Q: The target is a G/U mismatch-specific DNA glycosylase from Pseudomonadota.

Target sequence: MNPLPDLLAPNLAVVFCGINPGLRAAEIGHHFAGRNNRFWTVLHRAGFTPTVFAPEDDARLLDHGCGLTTTVARASASAADLDAAEFRRDAPALIEKLEKYCPRFVAFLGRDAYRPFAPRHAAWGEQRERVGGAIAWLLPNPSGLNRMTLDDLVEAYAELHRAAL

Starting minibinder: MSRRVVELLERLVDGLFNERYRLYAVMGEVNEAFDDDDDPVYRRLLAAYQREDARIEALLDVIDEALERGYEELRRRAR

Predicted complex (target, then binder):
Amino acid sequence: MNPLPDLLAPNLAVVFCGINPGLRAAEIGHHFAGRNNRFWTVLHRAGFTPTVFAPEDDARLLDHGCGLTTTVARASASAADLDAAEFRRDAPALIEKLEKYCPRFVAFLGRDAYRPFAPRHAAWGEQRERVGGAIAWLLPNPSGLNRMTLDDLVEAYAELHRAAL
Amino acid sequence: MSRRVVELLERLVDGLFNERYRLYAVMGEVNEAFDDDDDPVYRRLLAAYQREDARIEALLDVIDEALERGYEELRRRAR
Repeated sequence: MNPLPDLLAPNLAVVFCGINPGLRAAEIGHHFAGRNNRFWTVLHRAGFTPTVFAPEDDARLLDHGCGLTTTVARASASAADLDAAEFRRDAPALIEKLEKYCPRFVAFLGRDAYRPFAPRHAAWGEQRERVGGAIAWLLPNPSGLNRMTLDDLVEAYAELHRAAL
Repeated sequence: MSRRVVELLERLVDGLFNERYRLYAVMGEVNEAFDDDDDPVYRRLLAAYQREDARIEALLDVIDEALERGYEELRRRAR
């Protein structure tokens, strides 16, 4: 069984790209399943989905023109020793996916997910350089560990929603 | 700023990134081990983690600014 398959289809409006799979997400095979992860709430409040999806409903995101992948395929807890070199090593595979599926936007969820592709001090929002042909966008990490408030996360994601949809 | 200093700052950035991500990954496991967001031990651990993460981010910002200036100077001094 593939523990966390990408949610990709041709010509999506936005592909969201996290750092790597969380252990809970990899265990149950559904994205953003970790306790207190705010991704699904933020997506709904920003306008991407009509309701707050449960992780088990993650594949429905494709019906709304959006997909999900990660920069690094290895799960986070088994990847406690994940380092900058692994991000750089896995980046070409992500570029190949983006060239194959041709989304309008790729949205990196946190600076760590985006780091292999960009200047070290990248600003939030739309980026100057495309990644794999897609317009690159930098969003804050939706994890509950992130000190950014829910309202601030929603505003950042809503800016992308307005640009993409 | 010399090329040697730029290279050392680049190594420092990678080291800080690795440490920051390692803390994030372990805190993810801690987060999953608690089942009550109001547990005072959990709240103290989360707050301490978020403070440390902010301190690492601030240091990365300073180093990134120094690197930006270093890259500009090295480009200006084409050899």

Every structure and outcome here is computed, and none rests on a binding measurement.

What happens with alanine in place of the binder's Val13 and methionine in place of Leu67?

A: The modelled interaction is essentially unchanged, so the start remains the reference. Position 13, in the first helix, grazes target Arg115 either way. Position 67, in the second, loses only a faint touch on target Arg120.

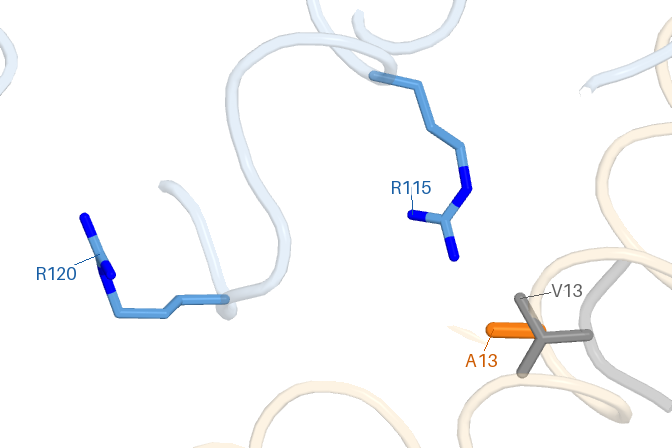
Alanine in place of Val13, with target Arg115 and Arg120 (old side chain gray, new orange, target blue). The close-ups each come from a single predicted structure, whose polar contacts are dashed; only those that persist from model to model count as bonds in the text.

Q: And arginine in place of Glu65?

A: It is computed to be favorable and becomes the reference. The glutamate, in the second helix, has no lasting target contact. Arginine rests against target His121, while binder Asp64 loses its packing there. Removing a negative charge from an acidic stretch of helix may also help.

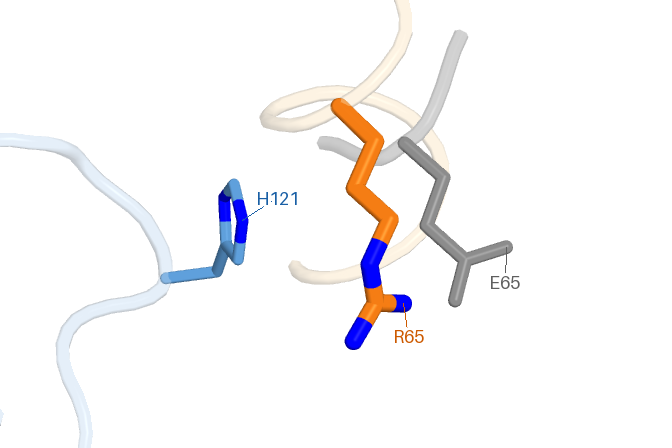
Arginine in place of Glu65, with target His121.

Q: What about histidine in place of Tyr42?

A: The variant is inferior by the score and is dropped. This second-helix tyrosine brushes target Arg35 and Asn36, whereas histidine makes no persistent contact. Binder Asn31 also loses hydrogen bonds to Arg35, so the larger ring may support its neighbors' fit against that loop.

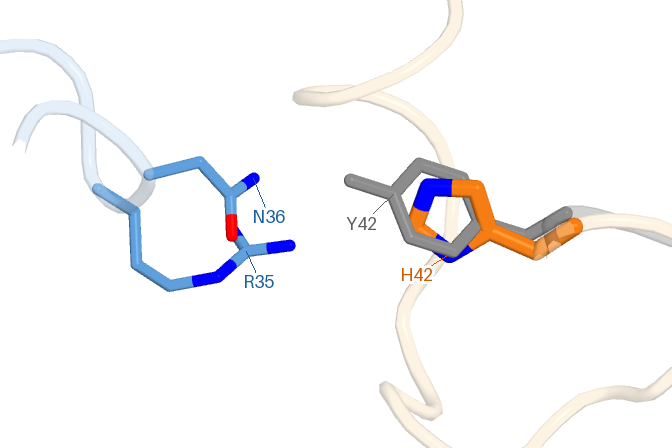
Histidine in place of Tyr42, with target Arg35 and Asn36.

Q: Tyrosine in place of Arg22, with glutamine in place of Asn31?

A: Together they are predicted to destabilize the complex and are not kept. In the first helix, position 22 lies against target Ala79 either way. Gln31 keeps the backbone hydrogen bond to target Arg35 but trades the others for contact with target Asn36. Its extra length may fit poorly, though neither mutation is tested alone.

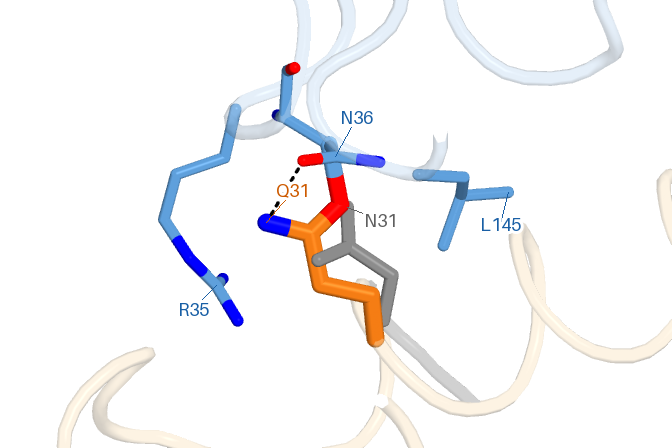
Glutamine in place of Asn31, with target Arg35, Asn36 and Leu145.

Q: How does alanine in place of Gly15 fare?

A: It is computed to be neutral, and the reference stands. Alanine generally suits a helix better, but neither residue holds a contact with the target from this first-helix position.

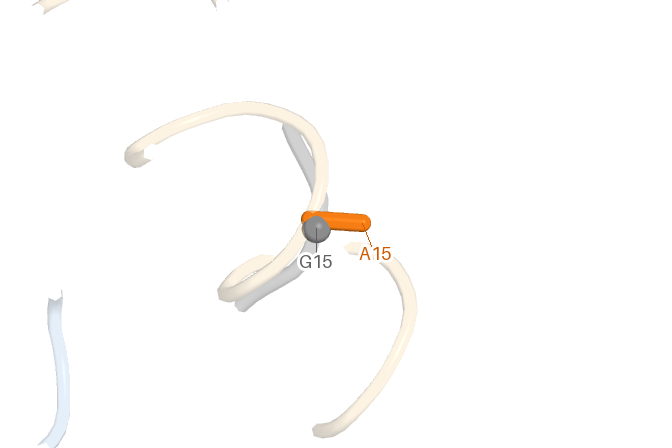
Alanine in place of Gly15, with no target residue near enough to show.

Q: Valine in place of Tyr21, with histidine in place of Arg22?

A: The modelled interaction gets stronger, making this the reference. Tyr21, in the first helix, lies against target Ile19 and Leu82 and hydrogen-bonds to target Asn20 and Ser76. Valine gives up those bonds and nestles against target Leu82, Phe87 and Asp112. His22 exchanges packing on target Ala79 for a hydrogen bond to target Asp81. Either the compact hydrophobic fit or the new bond could explain the gain.

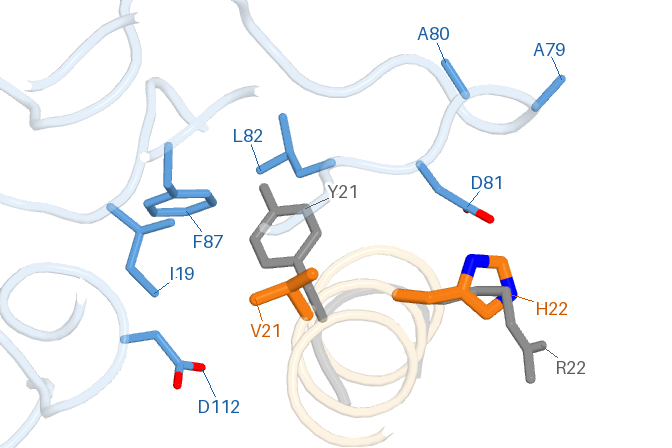
Valine in place of Tyr21 and histidine in place of Arg22, with target residues including Asp81, Leu82, Phe87 and Asp112.

Q: And alanine in place of Val21?

A: It is computed to be strongly unfavorable, so valine stays. Alanine only skims target Leu82 and loses target Phe87 and Asp112. A lone methyl group probably leaves this largely hydrophobic site underfilled.

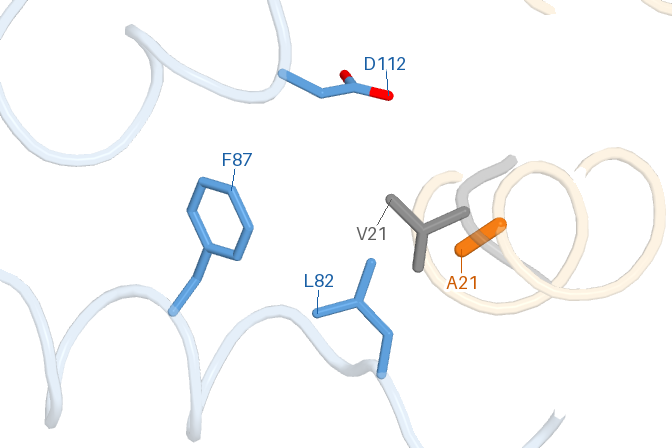
Alanine in place of Val21, with target Leu82, Phe87 and Asp112.

Q: What does methionine in place of Asp14 do?

A: It is predicted to destabilize the complex severely and is discarded. The aspartate, in the first helix, sits against target Ala84 and forms a salt bridge with target Arg88. With uncharged methionine, the binder cannot be placed reliably, suggesting that the bridge helps anchor it.

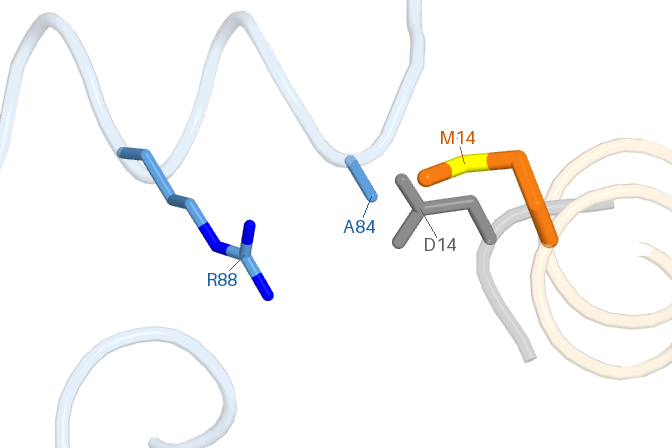
Methionine in place of Asp14, with target Ala84 and Arg88.

Q: Glutamate in place of Gln50?

A: The modelled interaction gets weaker, so glutamine stays. From the second helix, it touches target Arg147 and hydrogen-bonds to the backbone of target Leu145. Glutamate gains a salt bridge to Arg147 but loses that bond. Unlike an amide, a carboxylate cannot donate a hydrogen bond, and the bridge apparently does not compensate.

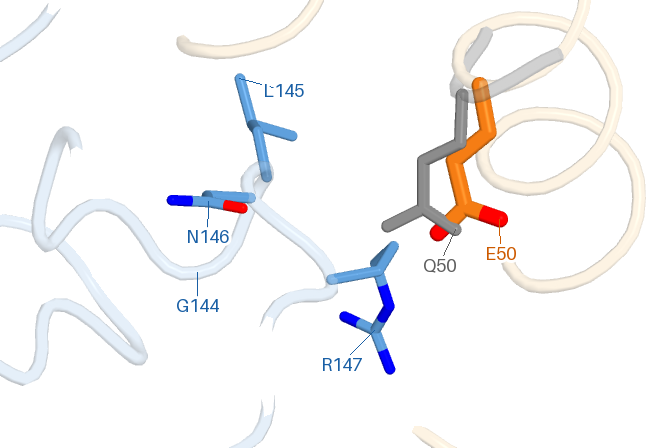
Glutamate in place of Gln50, with target Gly144, Leu145, Asn146 and Arg147.

Q: Methionine in place of Glu32, with phenylalanine in place of Asp64?

A: The variant is far inferior by the score and is set aside. Glu32, in the first helix, contacts target Gly34 and hydrogen-bonds to the backbone of target Arg35; methionine hardly reaches Arg35. Phe64, in the second, still meets target Arg120 and His121 but forfeits the aspartate's salt bridge to target Arg115. Both mutations remove acids near arginines, and either could be responsible.

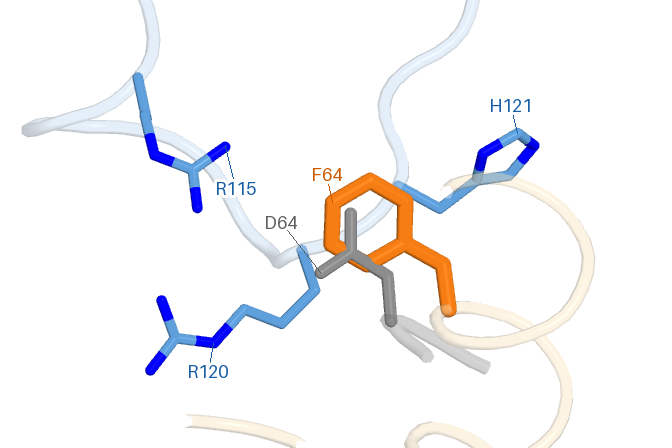
Phenylalanine in place of Asp64, with target Arg115, Arg120 and His121.

Q: What about lysine in place of Arg65?

A: The two are about level by the score, and arginine stays. In the current reference it only brushes target His121, and lysine has no stable contact. The earlier gain here may therefore owe more to charge than to packing.

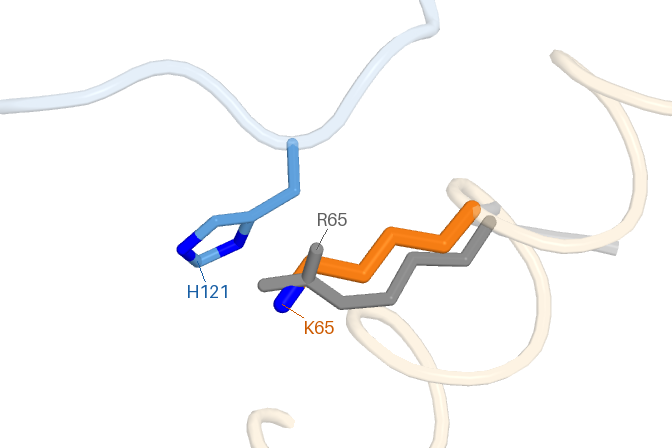
Lysine in place of Arg65, with target His121.

Q: Leucine in place of Phe17, with glutamate in place of Asp64?

A: The pair is computed to be highly unfavorable and is rejected. Phe17, in the first helix, presses against target Asp83, Ala84, Phe87, Asp112 and Arg115, while Asp64 bridges to Arg115. The variant has no dependable binding arrangement. Both mutations preserve general chemistry, so shape or reach may matter, but their effects cannot be separated.

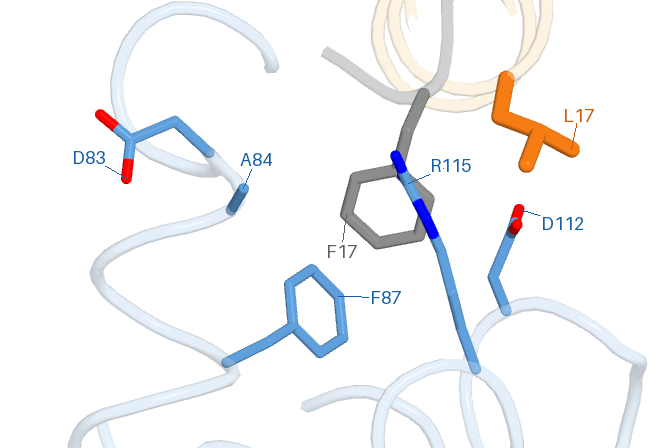
Leucine in place of Phe17, with target Asp83, Ala84, Phe87, Asp112 and Arg115.

Q: Serine in place of Tyr24, with phenylalanine in place of Tyr71?

A: The modelled interaction gets weaker, and both tyrosines stay. Tyr24, in the first helix, covers target Ile19, Ser143 and Leu145 and hydrogen-bonds to target Asn141; serine retains just a glancing touch on Leu145. Position 71, in the second, grazes target Arg120 either way. That points to position 24 without isolating it.

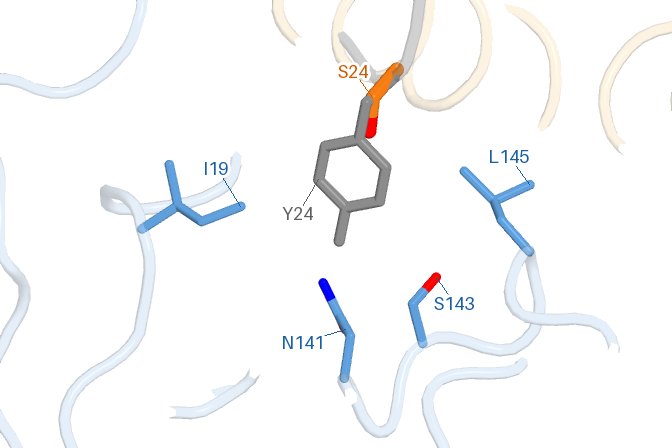
Serine in place of Tyr24, with target Ile19, Asn141, Ser143 and Leu145.

Q: And alanine in place of Arg79?

A: The predicted stability hardly moves, so the reference holds. This is the binder's flexible end, where neither side chain engages the target consistently.

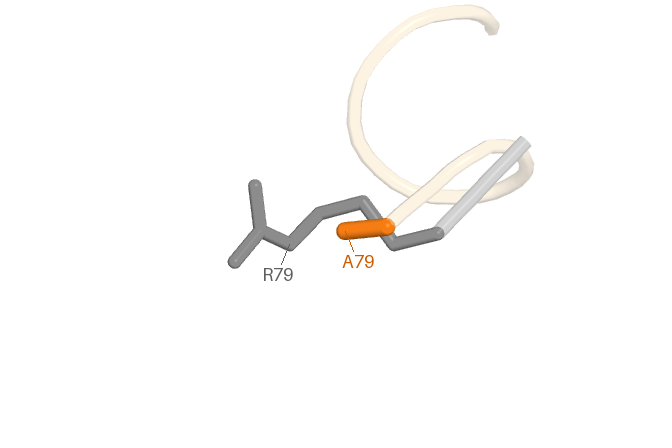
Alanine in place of Arg79, with no target residue near enough to show.

Q: How about alanine in place of Phe17?

A: It is predicted to destabilize the complex, and phenylalanine stays. Of the ring's partners, alanine keeps only target Arg115, and binder Asp14 slips off target Ala84. Lost packing is the likely cause. The penalty is smaller than for the leucine and glutamate pair, so losing the ring may not fully explain that result.

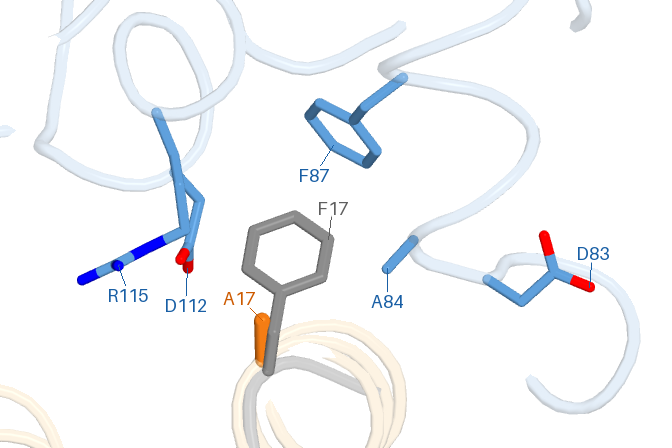
Alanine in place of Phe17, with target Asp83, Ala84, Phe87, Asp112 and Arg115.

Q: Valine in place of Tyr49?

A: The variant is superior by the score and becomes the reference. Both side chains meet target Leu145 from the second helix. Elsewhere, binder Phe17 gains target Ile19 as binder Tyr24 loses it, among other shifts. The smaller residue may let the helices settle differently, but the contacts give no clear explanation.

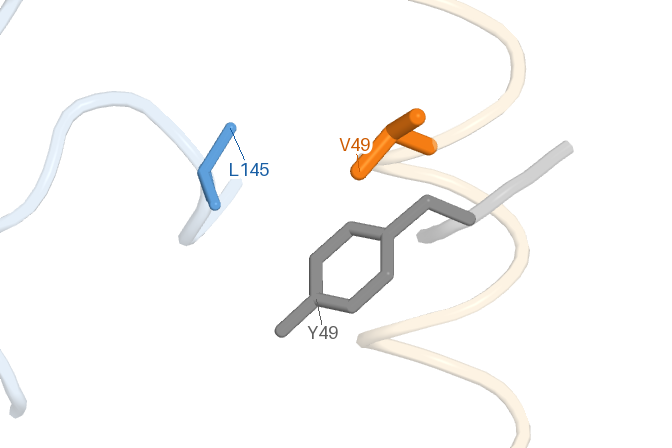
Valine in place of Tyr49, with target Leu145.

Q: Which design is best overall?

A: That variant, which carries Val21, His22, Val49 and Arg65. It is far superior to the start by the score, and its interface is confidently predicted.

Final sequence: MSRRVVELLERLVDGLFNERVHLYAVMGEVNEAFDDDDDPVYRRLLAAVQREDARIEALLDVIDRALERGYEELRRRAR

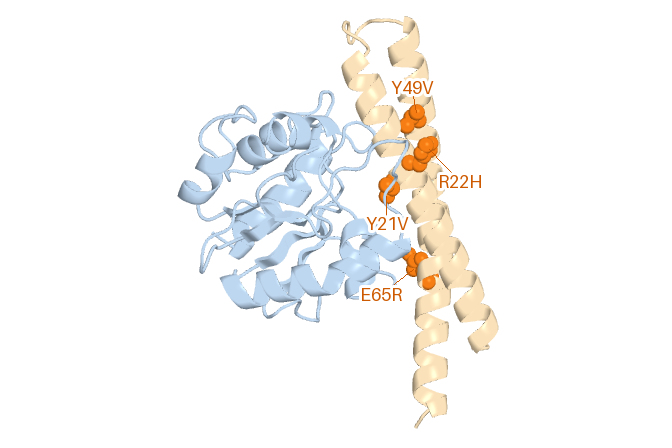
The final complex, with the target pale blue, the binder pale orange and the changed side chains as orange spheres.

Q: What does this target want from a binder?

A: The predictions favor hydrophobic packing flanked by specific polar contacts. Binder position 17 wants a large ring against target Phe87, and position 21 does well with valine against target Leu82. Around target Leu145, they favor valine at 49, glutamine at 50 for backbone hydrogen bonding, and probably tyrosine at 24. Aspartate at 14, paired with target Arg88, appears central. Arginine or lysine suits 65, and tyrosine beats histidine at 42.

Support for binder His22 by target Asp81, binder Asn31 and Glu32 by target Arg35, and binder Asp64 by target Arg115 comes only from paired mutations.

The predictions argue against shrinking 17 or 21 to alanine, making the contacting acids hydrophobic, or trading the hydrogen bond at 50 for a salt bridge. Positions 13, 15, 67 and 79 tolerate the mutations tried.